The starting design was an 86-residue minibinder against Aec77, a protein from Enterobacterales.

Target sequence: MKLSMTVEADAVTMQALNMGRIAVDIDGIELADLIDVVCDNGYSLRVADEPGRLVVEDPLPSAARLNGIQCSTAHISEADNNLLFTLSHQHEDFGESEWITYTGSGYLLRLDAWSFPVLRLKHLGLSKACRRLVVTLMRHYSVGIVHLDAFGEVLPGFDIFDW

Starting binder: SNPFVYVEAEAKVIGGDGSGDPLELDTDVEIDVETLTVTVTVTVTRGDETETITVELSENDPNKDVDVVLPDGSLVKVDVDIDIFV

Predicted complex (target, then binder):
Amino acid sequence: MKLSMTVEADAVTMQALNMGRIAVDIDGIELADLIDVVCDNGYSLRVADEPGRLVVEDPLPSAARLNGIQCSTAHISEADNNLLFTLSHQHEDFGESEWITYTGSGYLLRLDAWSFPVLRLKHLGLSKACRRLVVTLMRHYSVGIVHLDAFGEVLPGFDIFDW
Amino acid sequence: SNPFVYVEAEAKVIGGDGSGDPLELDTDVEIDVETLTVTVTVTVTRGDETETITVELSENDPNKDVDVVLPDGSLVKVDVDIDIFV
Repeated sequence: MKLSMTVEADAVTMQALNMGRIAVDIDGIELADLIDVVCDNGYSLRVADEPGRLVVEDPLPSAARLNGIQCSTAHISEADNNLLFTLSHQHEDFGESEWITYTGSGYLLRLDAWSFPVLRLKHLGLSKACRRLVVTLMRHYSVGIVHLDAFGEVLPGFDIFDW
Repeated sequence: SNPFVYVEAEAKVIGGDGSGDPLELDTDVEIDVETLTVTVTVTVTRGDETETITVELSENDPNKDVDVVLPDGSLVKVDVDIDIFV
């Protein structure tokens, strides 16, 4: 769904492409009518810090959202792949399969399972190249999930492995 | 590309019963880019008791355990682990 609004005198309109947050300055309507329309569409409404402003919010708590990047398994070596396959198939309670999930065409890594996920990957034996990929994505894009997929995007600036 | 260091530091009171003030750690990390030697300064605090230690680490020696004695005589084991990216 595309949402756009233009406020000619007071604000830049943001278009919500994925149910994002919208701030709206409104004049000439009843507040109760706005609240009804917003709530009928599954959003919530709150008063902004600035006077005379309202904020339309997705009621989903921010902690329920995870930020992730999908990229190609070409960025890991064959040895890394074999190790991730083994780790994702552990049957032990609280084992590595709790955070490393085999997806059929790759692996989904839940980095928020650990305070220091890259050091855990090191202790598990993942290569420097694999760890560089993960740590770079964490540092620059604040991801909590890395999804390695055979059909994922090949990212510029990372090693490419032929296997 | 600029080198950086990913650092974990952990600490545990040895022989404690779990009572008392919690441990707090603060780390400061310096890397010598010519030698790729990492100096981690760890400040251990428990209530009003504080002590600072420094460890040197590298790719060939990336993990160290050290014992720290706080001013009140408490023994704290500190474990430091690094990963260096260039």

Both the structures and the binding outcomes described here were computational predictions, and none was measured.

The binder lay against a mostly helical patch of the target, using its first and sixth strands. On strand 1, Phe4 packed against target Val135 and Arg139, Tyr6 against Phe116, Val118 and Leu119, and Glu8 against Phe116 and Leu119. On strand 6, Asp81 and Asp83 formed salt bridges with a basic cluster of target Lys122, Lys128 and Arg131, while Phe85 rested on Val118, Lys128, Arg131, Arg132 and Val135. From a binder loop, Glu59 also paired with Lys128.

## Variant 1: E8K

E8K, on strand 1, was predicted to be strongly deleterious. Glu8 had lain against target Phe116 and Leu119, but with lysine there the binder could not be placed reliably. The glutamate had no salt bridge to lose, and the contacts did not explain the result.

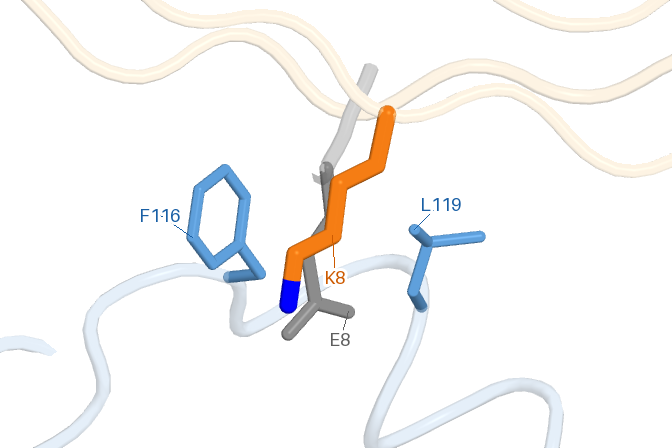
E8K beside target Phe116 and Leu119, with the old side chain in gray, the new one in orange and target residues in blue. Here and below, any dashes link polar atoms that lie close in one sampled model; the discussion ignores those that don't recur across predictions.

## Variant 2: D83W and F85L

Combining D83W and F85L on strand 6 was expected to reduce affinity. No dependable binding mode emerged. Tryptophan could not reproduce the salt bridges from Asp83 to target Lys128 and Arg131, and leucine offered less surface than Phe85. Either loss might have been responsible.

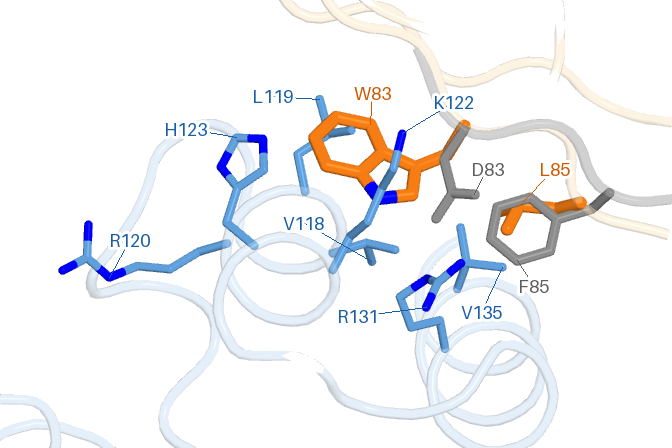
D83W and F85L laid onto the incumbent's pose, near target Val118, Lys122, Arg131 and Val135.

## Variant 3: D81Y

With D81Y, also on strand 6, the binder was predicted to bind far better. Asp81 had made a salt bridge to target Lys122 and a hydrogen bond to His123. Tyrosine instead packed against Val118, Leu119, Lys122 and Arg131, and hydrogen-bonded to the last. The binder shifted, bringing its Tyr6 onto target Val135 and its Glu8 into a hydrogen bond with the Val118 backbone. Covering nonpolar surface with a ring was probably worth more than the ion pair. This variant became the incumbent, the best design so far and the basis for further substitutions.

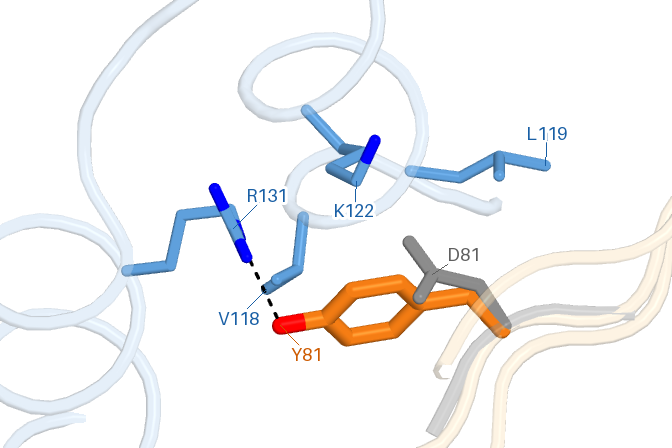
D81Y among target Val118, Leu119, Lys122 and Arg131, with the old binder laid onto the new pose.

## Variant 4: V33K, V55I and Y81D

Together, V33K, V55I and Y81D were predicted to destabilize the complex severely. Binder positions 33, in a loop, and 55, on strand 4, had no persistent target contact before or after. Asp81 returned to target Lys122 and His123, and strand 1 resumed its original contacts. Losing the ring was the likeliest cause, although this variant did not isolate it.

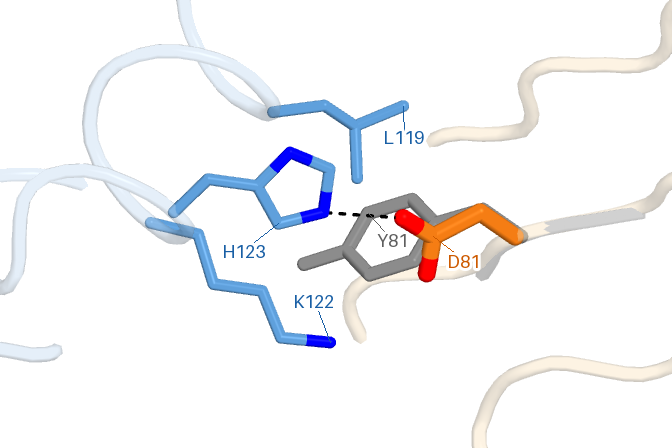
Y81D with target Leu119, Lys122 and His123, the old binder superposed on the new pose.

## Variant 5: D79Q and V86Q

The pair D79Q and V86Q was expected to enhance affinity. On strand 6, Asp79 had touched target Leu119 and hydrogen-bonded to His123, whereas Gln79 packed against Phe116. The terminal Gln86 made a backbone hydrogen bond to Arg132, where valine had held no lasting contact in the incumbent. Binder Tyr81 lost its bond to Arg131 but reached Phe116, and Glu10 gained a hydrogen bond to Ser115. Closer engagement of this target loop may have helped, but neither substitution could be credited alone. Both were carried forward.

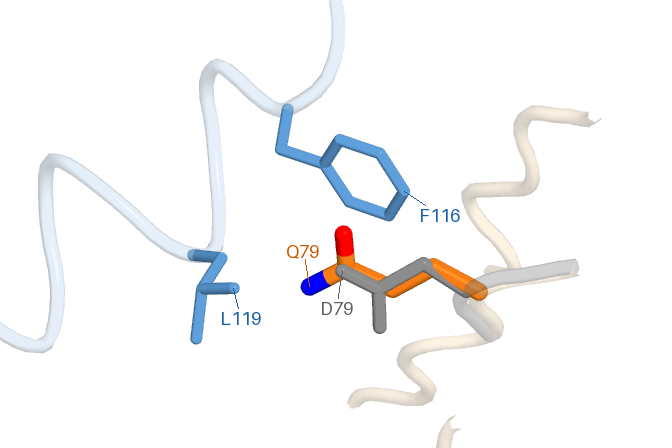
D79Q near target Phe116 and Leu119, with the old binder laid onto the new pose.

## Variant 6: F4H, E10A and F85P

A variant carrying F4H, E10A and F85P was predicted to bind much worse. Its placement was uncertain. The substitutions altered three contacts at once: binder Phe4 on target Val135, Glu10 at Ser115 and Phe116, and Phe85 on the helix spanning Lys128 to Val135. Proline might also have distorted the end of strand 6.

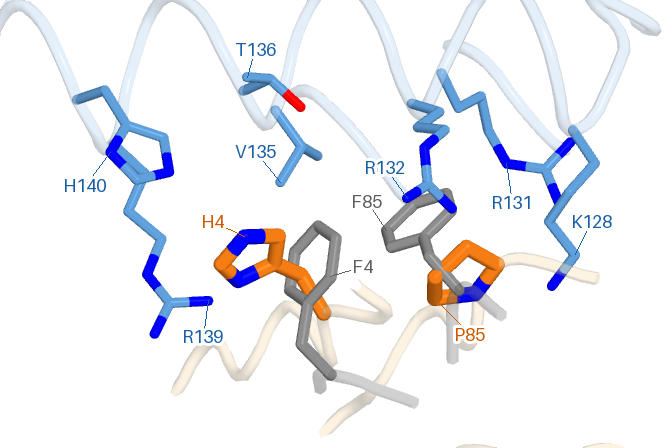
F85P and F4H laid onto the incumbent's pose, near target Lys128, Arg131, Arg132, Val135 and Arg139.

## Variant 7: E8V and P62I

E8V with P62I was expected to reduce affinity sharply. The complex had no well-defined geometry. Binder Glu8 had hydrogen-bonded to the backbone of target Val118 and Leu119, which a valine side chain cannot do. Pro62 only grazed Lys122, but replacing it could have changed its own loop, so the cause remained open.

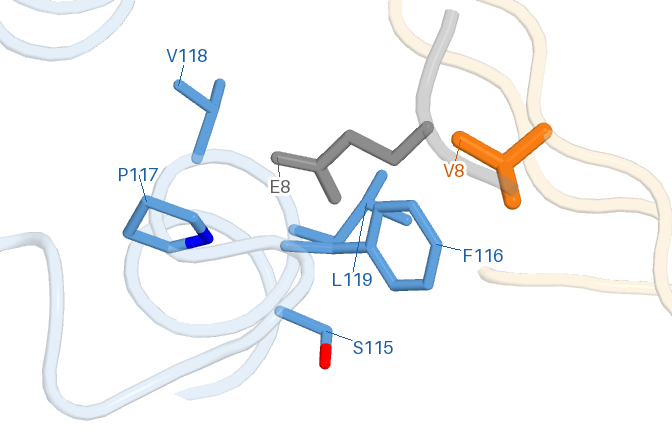
E8V beside the target segment from Ser115 to Leu119.

## Variant 8: E8Q and Y81D

The combination of E8Q and Y81D was predicted to be highly deleterious. Gln8 preserved both hydrogen bonds to the target backbone, suggesting that they did not require a charge. Asp81, however, traded the ring's packing for polar contacts with Lys122 and His123. The binder moved, and its Glu10 and Gln79 lost their holds on Ser115 and Phe116.

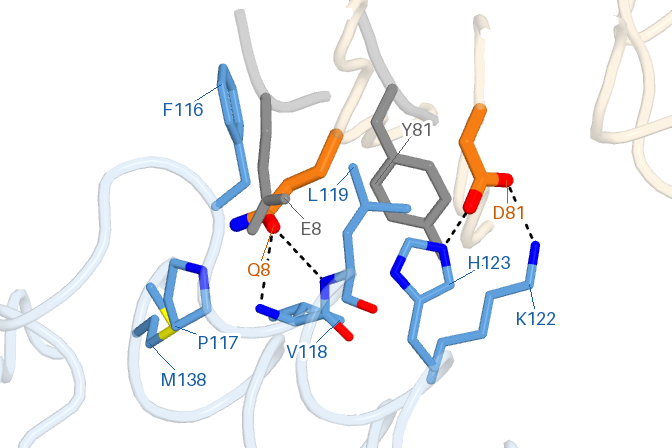
E8Q and Y81D with target Phe116, Val118, Leu119, Lys122 and His123.

## Variant 9: Y81D

On its own, Y81D was predicted to destabilize the complex greatly. Aspartate again paired with target Lys122 and His123, abandoning the tyrosine's packing on Phe116, Val118 and Leu119. Binder Glu10 and Gln79 again lost their contacts with the target loop. This reversion was therefore sufficient for a large loss, and probably accounted for much of variants 4 and 8.

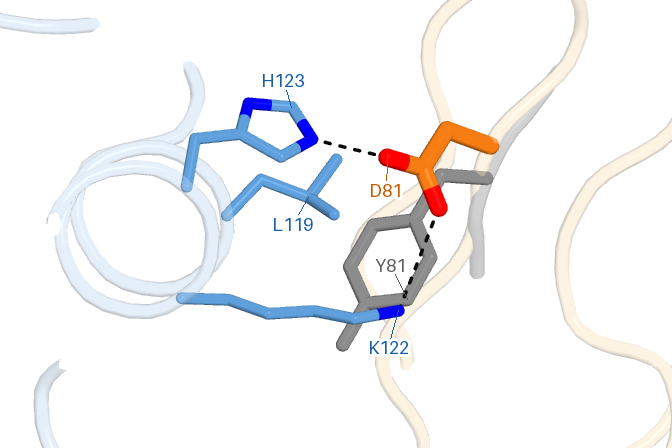
Y81D against target Leu119, Lys122 and His123, the old binder superposed on the new pose.

## Variant 10: E59Y

The loop substitution E59Y was predicted to weaken binding. Glu59 had formed a salt bridge with target Lys128, which tyrosine merely brushed. Here an aromatic ring apparently found too little surface to repay a lost ion pair.

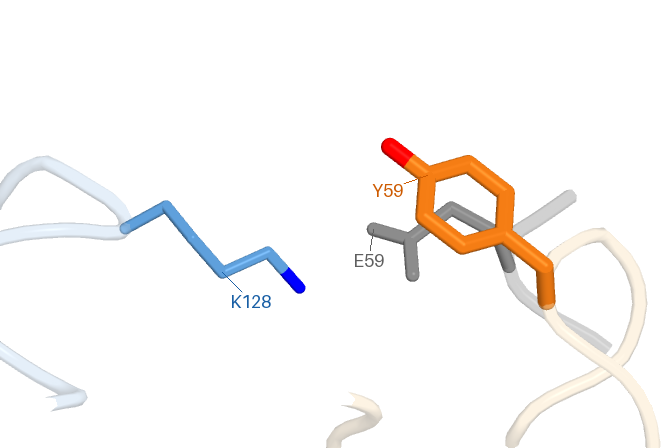
E59Y next to target Lys128.

## Variant 11: F85R

A large drop in affinity was expected for F85R. The modelled binder no longer settled convincingly on the target. Phe85 had packed against Val135 and the side chains of Lys128, Arg131 and Arg132. Arginine removed the ring and would have put a positive charge among three others, a plausible source of repulsion.

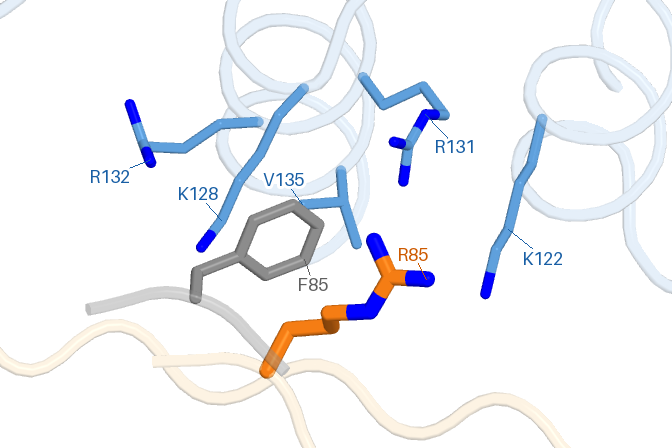
F85R among target Lys122, Lys128, Arg131, Arg132 and Val135.

## Variant 12: F4L and V5G

F4L and V5G, neighbors on strand 1, were jointly predicted to be very deleterious. Leu4 lost the phenylalanine's packing on target Val135 and only skimmed Arg139, as position 5 did both before and after. The binder shifted, releasing its Glu10 and Gln79 from Ser115 and Phe116. Either the smaller side chain or a strand loosened by glycine could have been the cause.

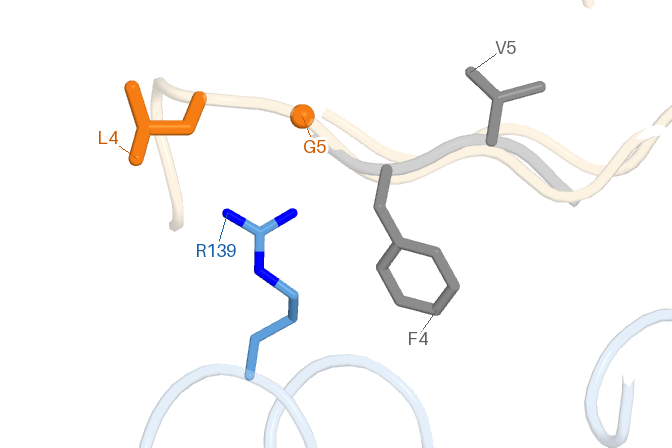
F4L and V5G near target Arg139, with the old binder laid onto the new pose.

## Variant 13: P62Q, Q79I and D83W

With P62Q, Q79I and D83W, the design was predicted to bind far worse. Gln62 remained marginal at target Lys122, and Ile79 packed on Leu119 instead of Phe116. Trp83 lay against Lys128, Arg131, Arg132 and Val135 but gave up both of the aspartate's salt bridges. In the shifted complex, binder Asp61 paired with Arg131, while Glu59 lost Lys128 and Tyr81 lost Phe116. The new contacts seemingly did not compensate, though no single substitution could be blamed.

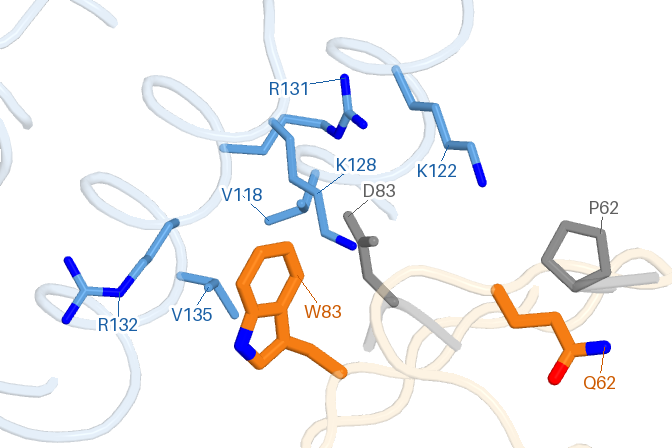
D83W and P62Q with target Lys122, Lys128, Arg131, Arg132 and Val135.

## Variant 14: Y81R

Y81R was expected to reduce affinity substantially. Where tyrosine had covered target Phe116, Val118, Leu119 and Lys122, arginine scarcely reached Leu119, and binder Glu8 lost its hold on Val118. With either charge disfavored here, the position appeared to depend on the ring's packing.

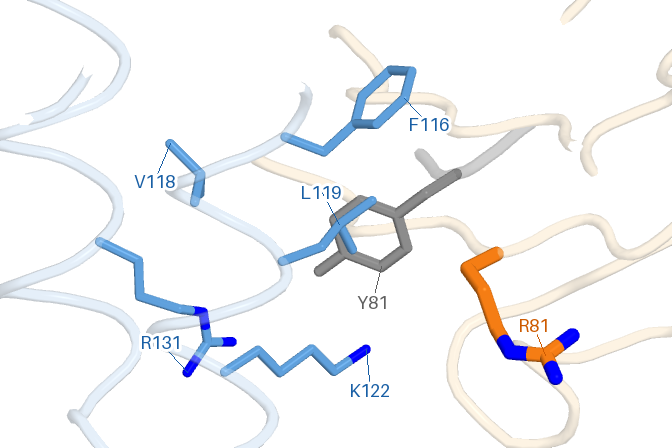
Y81R beside target Phe116, Val118, Leu119, Lys122 and Arg131.

## Variant 15: E8K, I31L and E59D

The set E8K, I31L and E59D was predicted to be beneficial. Lys8 stayed on target Phe116 and hydrogen-bonded to the Ser115 backbone, replacing the glutamate's bonds to Val118 and Leu119. Asp59 kept the Lys128 salt bridge and added a backbone hydrogen bond to Lys122. Position 31, on strand 2, remained out of steady contact. Binder Asn63 gained packing on Leu119, while Tyr81 left Lys122. All three substitutions were kept, with their individual contributions unresolved. The contrast with variant 1 suggested that the effect of Lys8 depended on the surrounding residues.

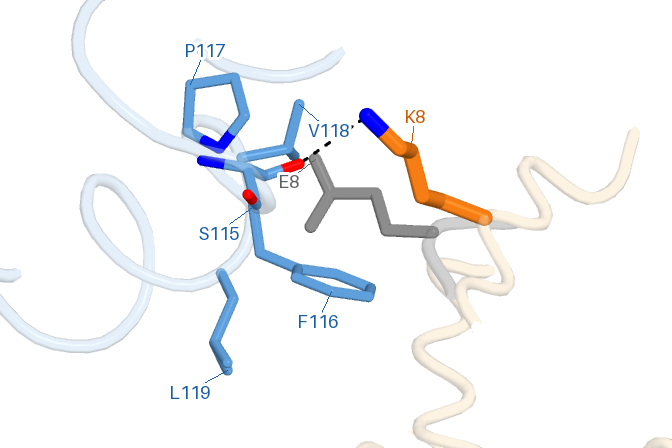
E8K alongside target Ser115, Phe116, Pro117, Val118 and Leu119.

## The resulting design

Variant 15 was the best overall, carrying E8K, I31L, E59D, D79Q, D81Y and V86Q. It had a confidently modelled interface and was predicted to bind far better than the starting design.

Final binder: SNPFVYVKAEAKVIGGDGSGDPLELDTDVELDVETLTVTVTVTVTRGDETETITVELSDNDPNKDVDVVLPDGSLVKVQVYIDIFQ

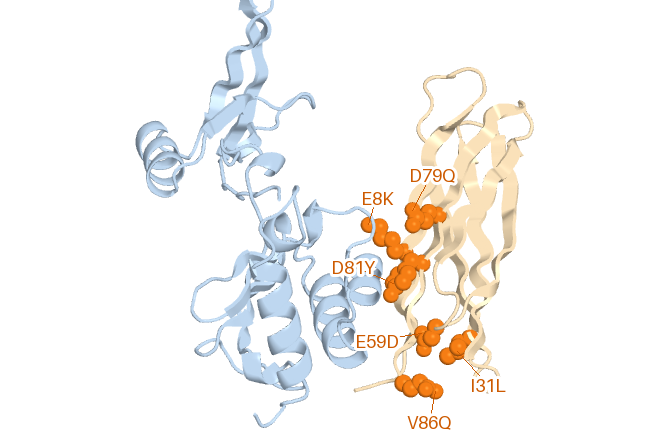
The whole final complex, with the target in pale blue, the binder in pale orange and side chains that differ from the start as orange spheres.

## What the target wants

Above all, the predictions favored tyrosine at binder position 81, covering target Phe116, Val118 and Leu119. They also favored keeping Phe85 against the helix from Lys128 to Val135, and an acid at position 59 to pair with Lys128. Asp83, bridging Lys128 and Arg131, and Phe4, on Val135, seemed worth retaining, although they were only replaced in combinations. Tyr6 added aromatic packing but was never varied. Polar side chains at 8, 10 and 79 met the Ser115–Phe116 loop, with the choice at 8 depending on context.

The clearest things to avoid, by these predictions, were aspartate or arginine at 81, arginine at 85 and tyrosine at 59. Tryptophan at 83 and proline at 85 appeared only in disfavored combinations. Overall, the modelled interface favored aromatic rings where the target offered nonpolar surface, with acids placed to meet Lys128 and Arg131.